User: My target is a bacterial VRR-NUC domain-containing protein: MSRWARRADANQMPIVQALRAAGCQVVPTHTVGQGFPDLVVKFGSRVMLLEIKDPAKPPSARKLTPAQAEFHEAWSGVIYVVETPEEAVRIATDSLFEAR

My starting design is an antibody Fv: VH: EVQLVESGGGLVQPGGSLRLSCAASGFRFVKYGMNWVRQAPGKGLEWVSYIKQVGVTIYYADSVKGRFTISRDNAKNSLYLQMNSLRAEDTAVYYCARPKFPSTVYSPFAHWGQGTLVTVSS VL: DIQLTQSPSSLSASVGDRVTITCQASQDIDDDLNWYQQKPGKAPKLLIYDATKLQTGVPSRFSGSGSGTDFTFTISSLQPEDIATYYCQQDYSDNSYTFGGGTKVEIK

How does it sit on the target?

Model: The structures, like every verdict on binding, are computed rather than measured. Numbering runs sequentially along each chain.

In CDR-H2, heavy Val54 rests on the target's hydrophobic Tyr80, Ile91 and Phe97, while heavy Lys52 and Gln53 hydrogen-bond to nearby target backbone. CDR-H1 reaches the backbone around target Trp75, and CDR-H3 stretches from target His72 to Pro59. Light Asp32 and Asp50 form salt bridges with target Lys63, and light Asp94 with target Arg62.

User: Would the light Y92R mutant be predicted to bind better or worse than the start?

Model: Light Tyr92 only grazes target Pro59. The prediction is about the same, so the start remains the working design. Arginine brushes target Pro59 and Ser60, probably too peripheral to matter, although two heavy-chain hydrogen bonds disappear elsewhere.

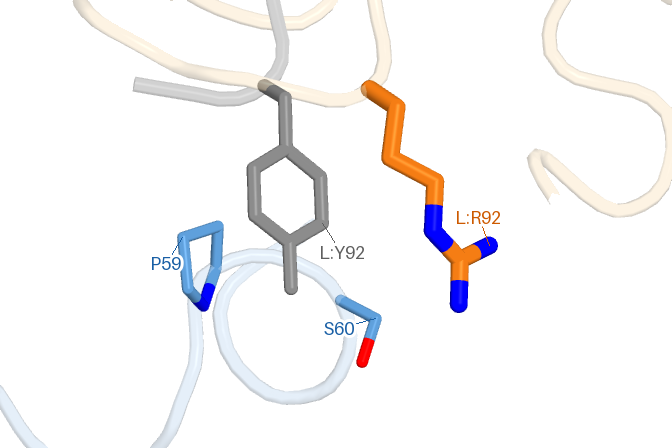
Light Y92R beside target Pro59 and Ser60, with the old side chain gray, the new one orange and target residues blue. Dashes in these pictures mark polar contacts in a single prediction; the discussion ignores those that don't recur across predictions.

User: Is heavy R28N/V30I/P102R expected to enhance or reduce affinity?

Model: Heavy Arg28 bonds to the target's Ser76 backbone and touches its Val78, heavy Val30 meets target Phe97, and heavy Pro102 lies against target His72. The swaps are expected to reduce affinity and are dropped. No reliable pose emerges. A long, charged arginine may fit poorly where compact proline sits, but no swap can be singled out.

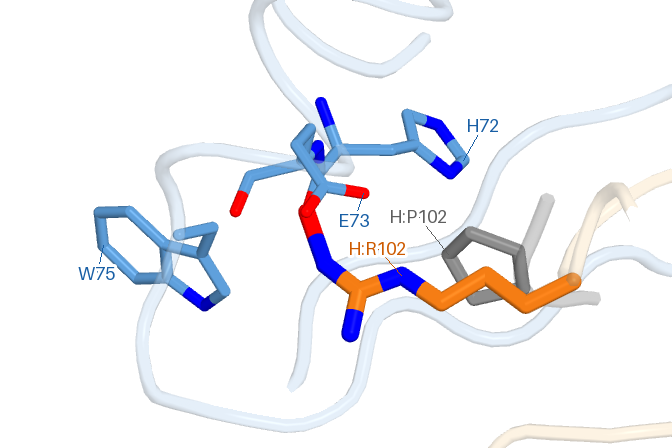
Heavy P102R with target His72, Glu73 and Trp75.

User: Would you expect heavy R28T/V56L/S107Y to loosen the hold?

Model: Heavy Arg28 contacts target Ser76 and Val78, heavy Val56 touches target Glu87, and heavy Ser107 has no consistent partner. No, the predicted hold tightens, and this becomes the working design. Threonine only skims target Val78, but leucine spreads over target Glu86, Glu87 and Arg90. Tyrosine lies against target Lys63 and Leu64, bonding to the latter's backbone, and light Asp91 gains a salt bridge to that lysine. Filling unused space plausibly helps, though the swaps are not separated.

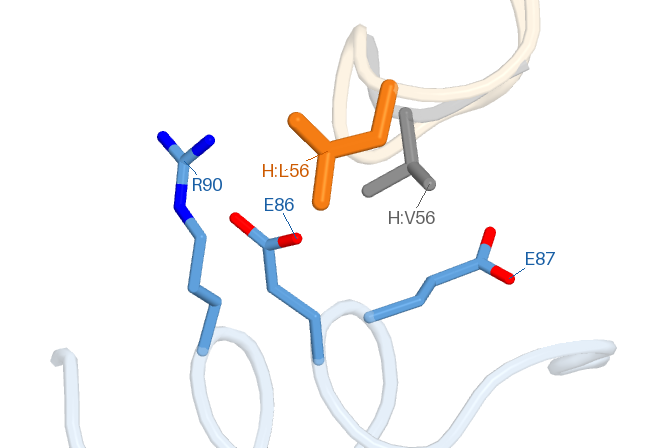
Heavy V56L with target Glu86, Glu87 and Arg90.

User: With heavy V54D and light D32Y, does the modelled antibody hold on as well as before?

Model: Heavy Val54 now nestles against target Glu87, Arg90 and Ile91, and light Asp32 pairs with target Lys63. No, it is predicted to hold far less well, so neither stays. There is no trustworthy pose, but placing a carboxylate on a partly hydrophobic patch near a glutamate, while removing a salt bridge, is plausibly costly.

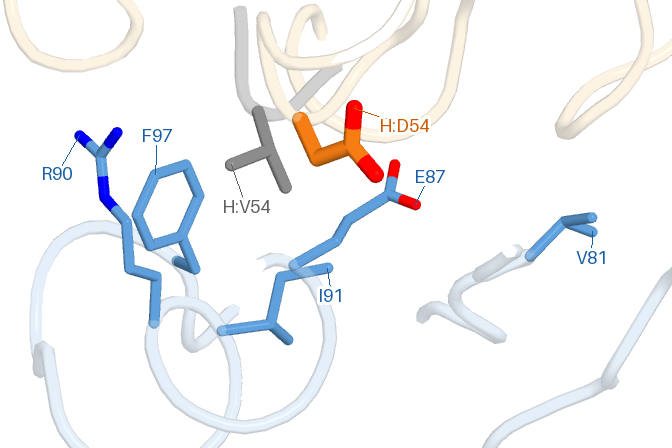
Heavy V54D among target Glu87, Arg90, Ile91 and Phe97.

User: Is predicted binding better or worse with heavy Y59M and light D32S/Y92F?

Model: Heavy Tyr59 grazes target Arg62, light Asp32 pairs with target Lys63, and light Tyr92 skims target Pro59 and Ser60. Predicted binding is about the same, and the working design stands. Methionine has no lasting contact, while serine and phenylalanine touch only faintly. The lost salt bridge seems dispensable, perhaps because other light-chain aspartates lie near that lysine.

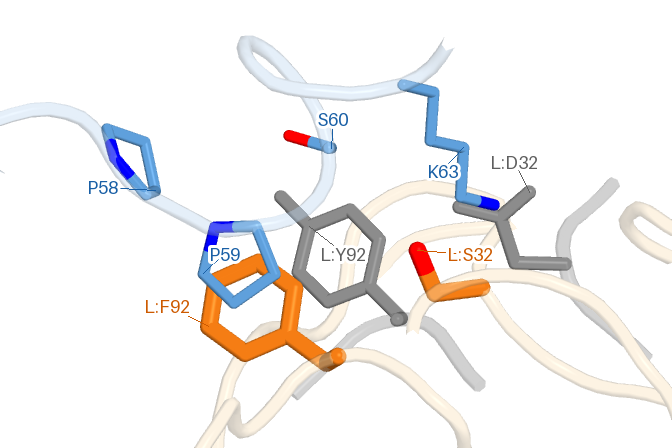
Light D32S/Y92F near target Pro59, Ser60 and Lys63.

User: Are heavy L56K and light D91E/D94Y expected to raise or lower affinity?

Model: Heavy Leu56 covers target Glu86, Glu87 and Arg90. Light Asp91 pairs with target Lys63, while light Asp94 pairs with the target's Arg62 and touches its Pro59. Affinity is expected to fall, so the swaps are discarded. Glutamate keeps its salt bridge, but tyrosine finds no stable partner and the new lysine sits against target Arg90. Like-charge repulsion and the missing bridge may both contribute.

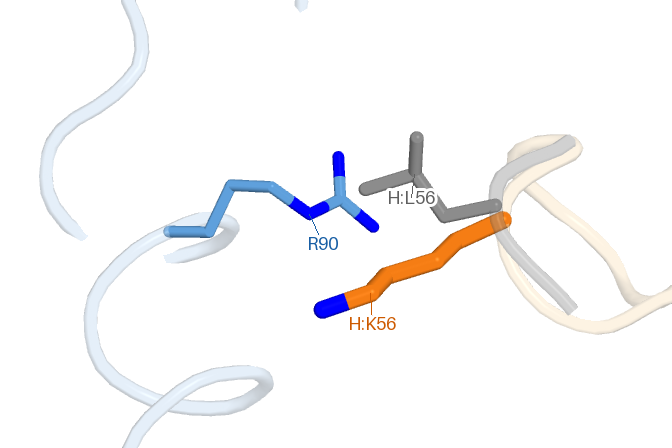
Heavy L56K beside target Arg90.

User: Would you expect light Y92F alone to loosen the hold?

Model: Light Tyr92 skims target Pro59 and Ser60. No, the predicted hold is essentially unchanged, and tyrosine stays. Phenylalanine makes the same glancing contacts, suggesting the hydroxyl adds little.

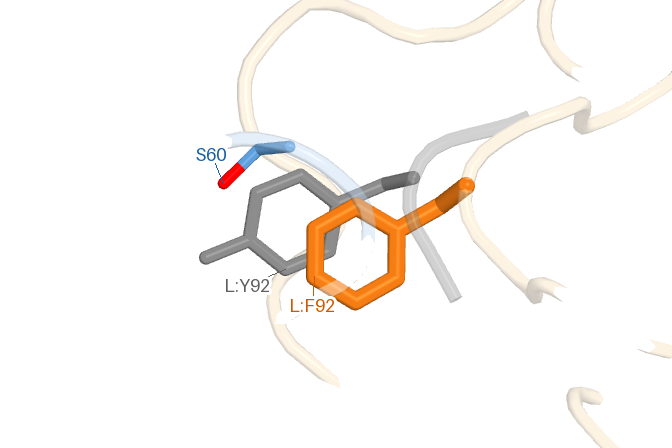
Light Y92F beside target Ser60.

User: Is heavy L56V/F101L predicted to hold on as well as the working design?

Model: Heavy Leu56 lies across target Glu86, Glu87 and Arg90, and heavy Phe101 against target Ala69 and Glu73. Yes, about as well in the model, though the swaps are not adopted. Valine meets target Glu87, Ile91 and Phe97, leucine keeps phenylalanine's partners, and heavy Thr57 gains a hydrogen bond to target Glu87. Either aliphatic side chain apparently serves at heavy position 56.

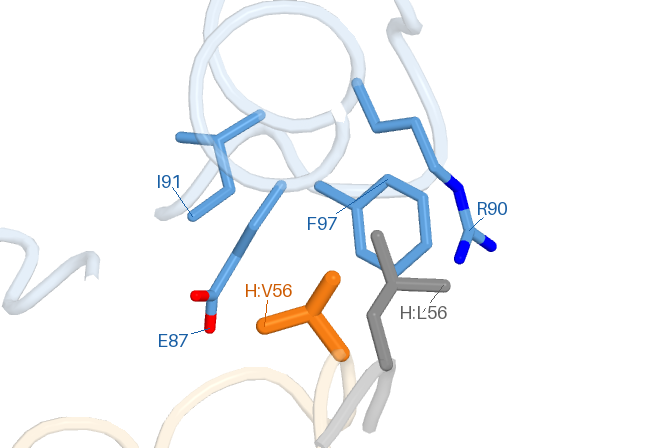
Heavy L56V with target Glu87, Arg90, Ile91 and Phe97.

User: Would heavy K52M/P102E/Y106P bind better or worse in the model?

Model: Heavy Lys52 bonds to the target's Val81 backbone and bridges to its Glu83 and Glu87. Heavy Pro102 brushes target Leu64 and His72. Heavy Tyr106 lies along target Pro59, Arg62 and Lys63, hydrogen-bonding to the last two. Predicted binding is far worse, and the mutant is set aside. No dependable pose results, but methionine cannot replace lysine's charge, and proline lacks a backbone NH and may distort the loop.

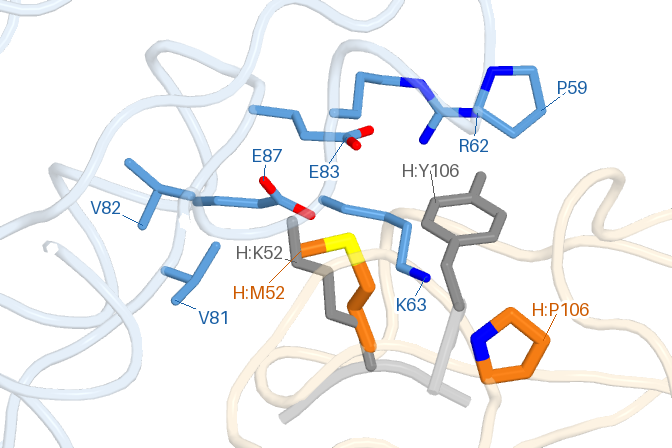
Heavy K52M/Y106P with target Pro59, Arg62, Lys63, Val81, Glu83 and Glu87.

User: Is heavy V54F/F101N/S103I expected to enhance or reduce affinity?

Model: Heavy Val54 contacts target Glu87, Arg90 and Ile91, heavy Phe101 target Ala69 and Glu73, and heavy Ser103 target Val81. A large reduction is expected, so none is kept. The pose is too uncertain to read. Phenylalanine and isoleucine might crowd sites that suit smaller residues.

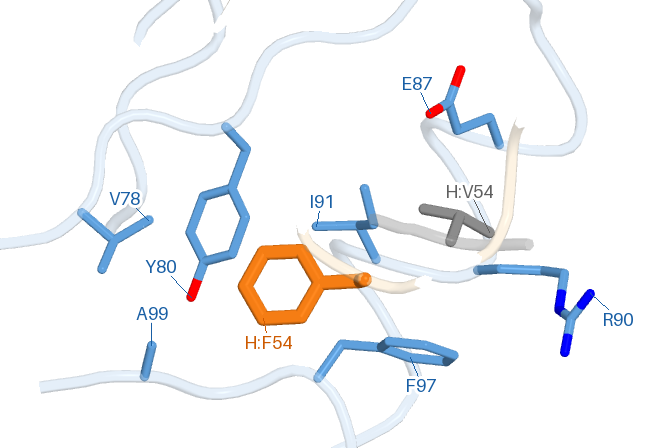
Heavy V54F among target Tyr80, Glu87, Arg90, Ile91 and Phe97.

User: Would you expect heavy Y106H to loosen the hold?

Model: Heavy Tyr106 rests on target Pro59, Arg62 and Lys63, with hydrogen bonds to the last two. No, the predicted hold tightens greatly, making this the working design. Histidine touches target Pro59 and Lys63 without those bonds. Elsewhere, heavy Thr28 bonds to the target's Ser76 backbone and heavy Val30 meets target Val78. A smaller ring may let the antibody settle better, but the contacts do not explain so large a gain.

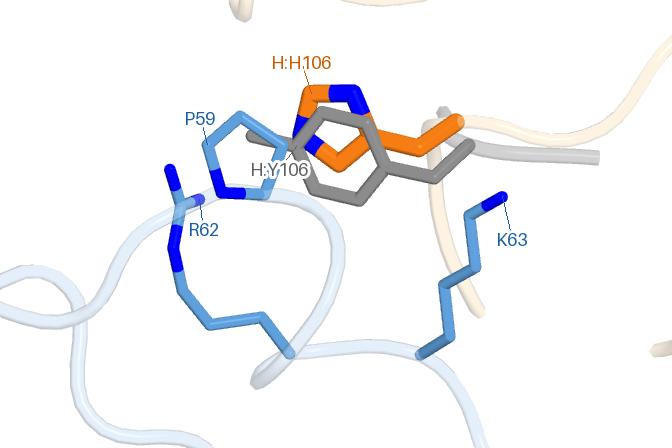
Heavy Y106H with target Pro59, Arg62 and Lys63.

User: Does light D30S/D94F still hold on as well in the model?

Model: Light Asp30 grazes target Ser60, and light Asp94 pairs with target Arg62. No, the predicted hold is weaker, so both aspartates stay. Phenylalanine leans on target Pro59 and Arg62, while heavy His106 loses touch with that proline. Both mutants with an aromatic at light position 94 fare worse, suggesting its charge matters, though neither isolates it.

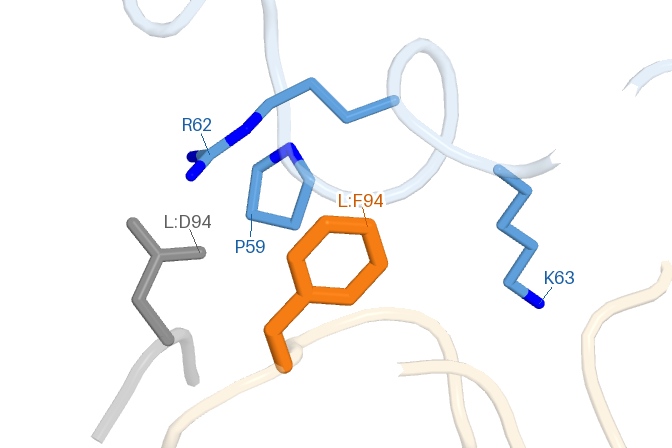
Light D94F with target Pro59, Arg62 and Lys63.

User: Would heavy F101R be predicted to bind better or worse?

Model: Heavy Phe101 rests against target Ala69 and Glu73. Predicted binding is about the same, and phenylalanine stays. Arginine keeps the alanine contact and forms a salt bridge with target Glu73, whose benefit may be offset by the cost of shedding water.

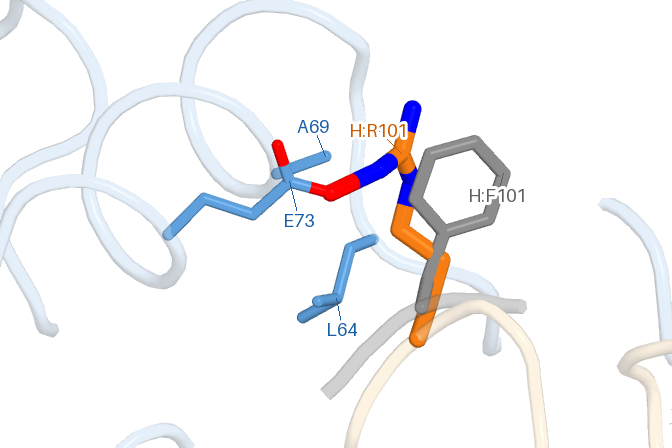
Heavy F101R with target Leu64, Ala69 and Glu73.

User: Is heavy V54T expected to raise or lower affinity?

Model: In the working design, heavy Val54 sits on target Tyr80, Ile91 and Phe97. The swap is expected to lower affinity and is dropped. The pose shifts, threonine meets target Glu87, Arg90 and Ile91, and CDR-H1 loses hydrogen bonds to the backbone of target Ser76 and His72. Threonine is nearly valine's size, so polarity is the likely problem.

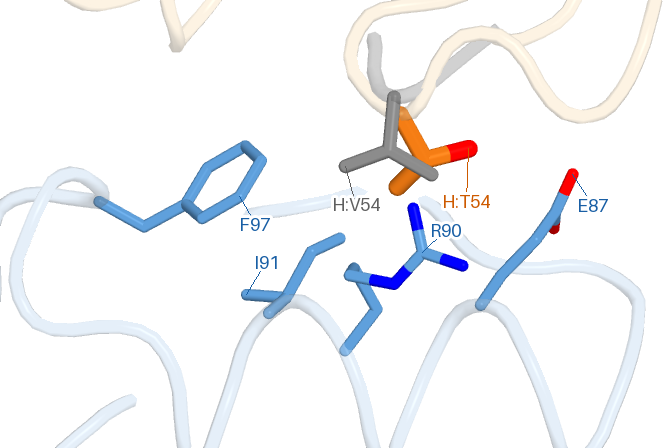
Heavy V54T with target Glu87, Arg90, Ile91 and Phe97.

User: Would you expect heavy S103G/Y107P to loosen the hold?

Model: Heavy Ser103 brushes target Leu64 and Val81, while heavy Tyr107 lies on the target's Lys63 and bonds to its Leu64 backbone. Yes, the predicted hold loosens, and the working design stands. Glycine grazes target Val81, and proline keeps none of tyrosine's contacts. That loss is a plausible cause, although both swaps could alter the loop's shape.

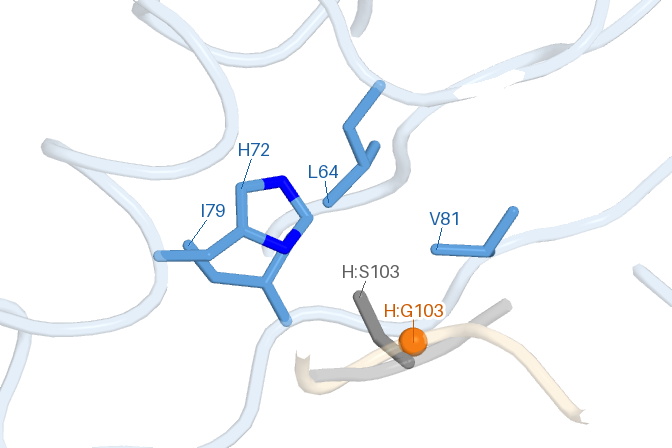
Heavy S103G with target Leu64, His72, Ile79 and Val81.

User: With heavy V30G and light T52D, is the antibody predicted to hold on as well as before?

Model: Heavy Val30 touches target Val78, and light Thr52 has no regular partner. Yes, and the predicted hold is even better, so both swaps are carried forward. Glycine only skims target Val78 and aspartate makes no steady contact, but heavy Pro102 now meets target Leu64, and heavy Thr104 target Lys63. The effect seems indirect, perhaps through loop adjustment or longer-range attraction.

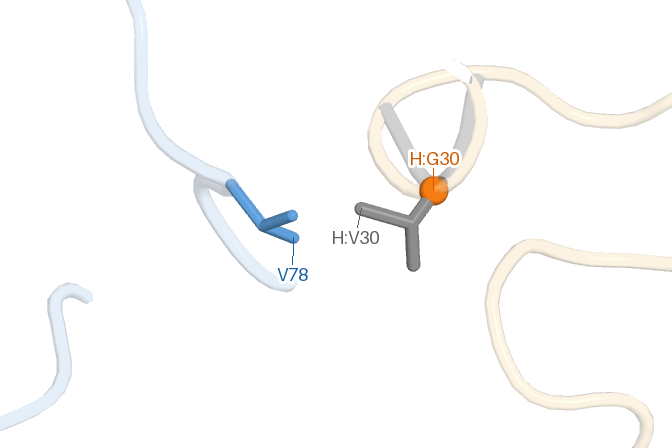
Heavy V30G beside target Val78.

User: Which design comes out best, and what does this target want?

Model: The best carries heavy R28T/V30G/V56L/Y106H/S107Y and light T52D, and is predicted to bind far better than the start, with a confidently modelled interface: VH: EVQLVESGGGLVQPGGSLRLSCAASGFTFGKYGMNWVRQAPGKGLEWVSYIKQVGLTIYYADSVKGRFTISRDNAKNSLYLQMNSLRAEDTAVYYCARPKFPSTVHYPFAHWGQGTLVTVSS VL: DIQLTQSPSSLSASVGDRVTITCQASQDIDDDLNWYQQKPGKAPKLLIYDADKLQTGVPSRFSGSGSGTDFTFTISSLQPEDIATYYCQQDYSDNSYTFGGGTKVEIK

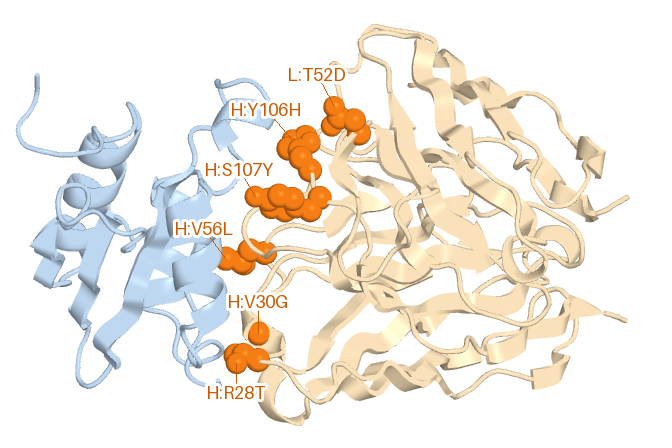
The final complex, with the target pale blue, the antibody pale orange and side chains that differ from the start as orange spheres.

The predictions favor a compact hydrophobic residue at heavy position 54, against target Tyr80, Ile91 and Phe97, with leucine or valine at heavy 56. Beside them, heavy Lys52 pairs with target Glu87 and, like heavy Thr28, Lys31 and Gln53, hydrogen-bonds to target backbone.

Around target Pro59 to Leu64, they favor rings supported by acids. Heavy His106 gives the clearest single gain and bonds to target Arg62 in the final model. Heavy Tyr107 reaches the target's Leu64 backbone, light Asp94 pairs with target Arg62, and light Asp32 and Asp50 with target Lys63. Heavy 101 and light 92 tolerate some variety.

They disfavor polarity at heavy 54. On the weaker evidence of combined swaps, they also disfavor charge or bulk there, lysine at heavy 56, charged residues at heavy 102, proline at heavy 106 or 107, and losing the charge of heavy Lys52 or light Asp94.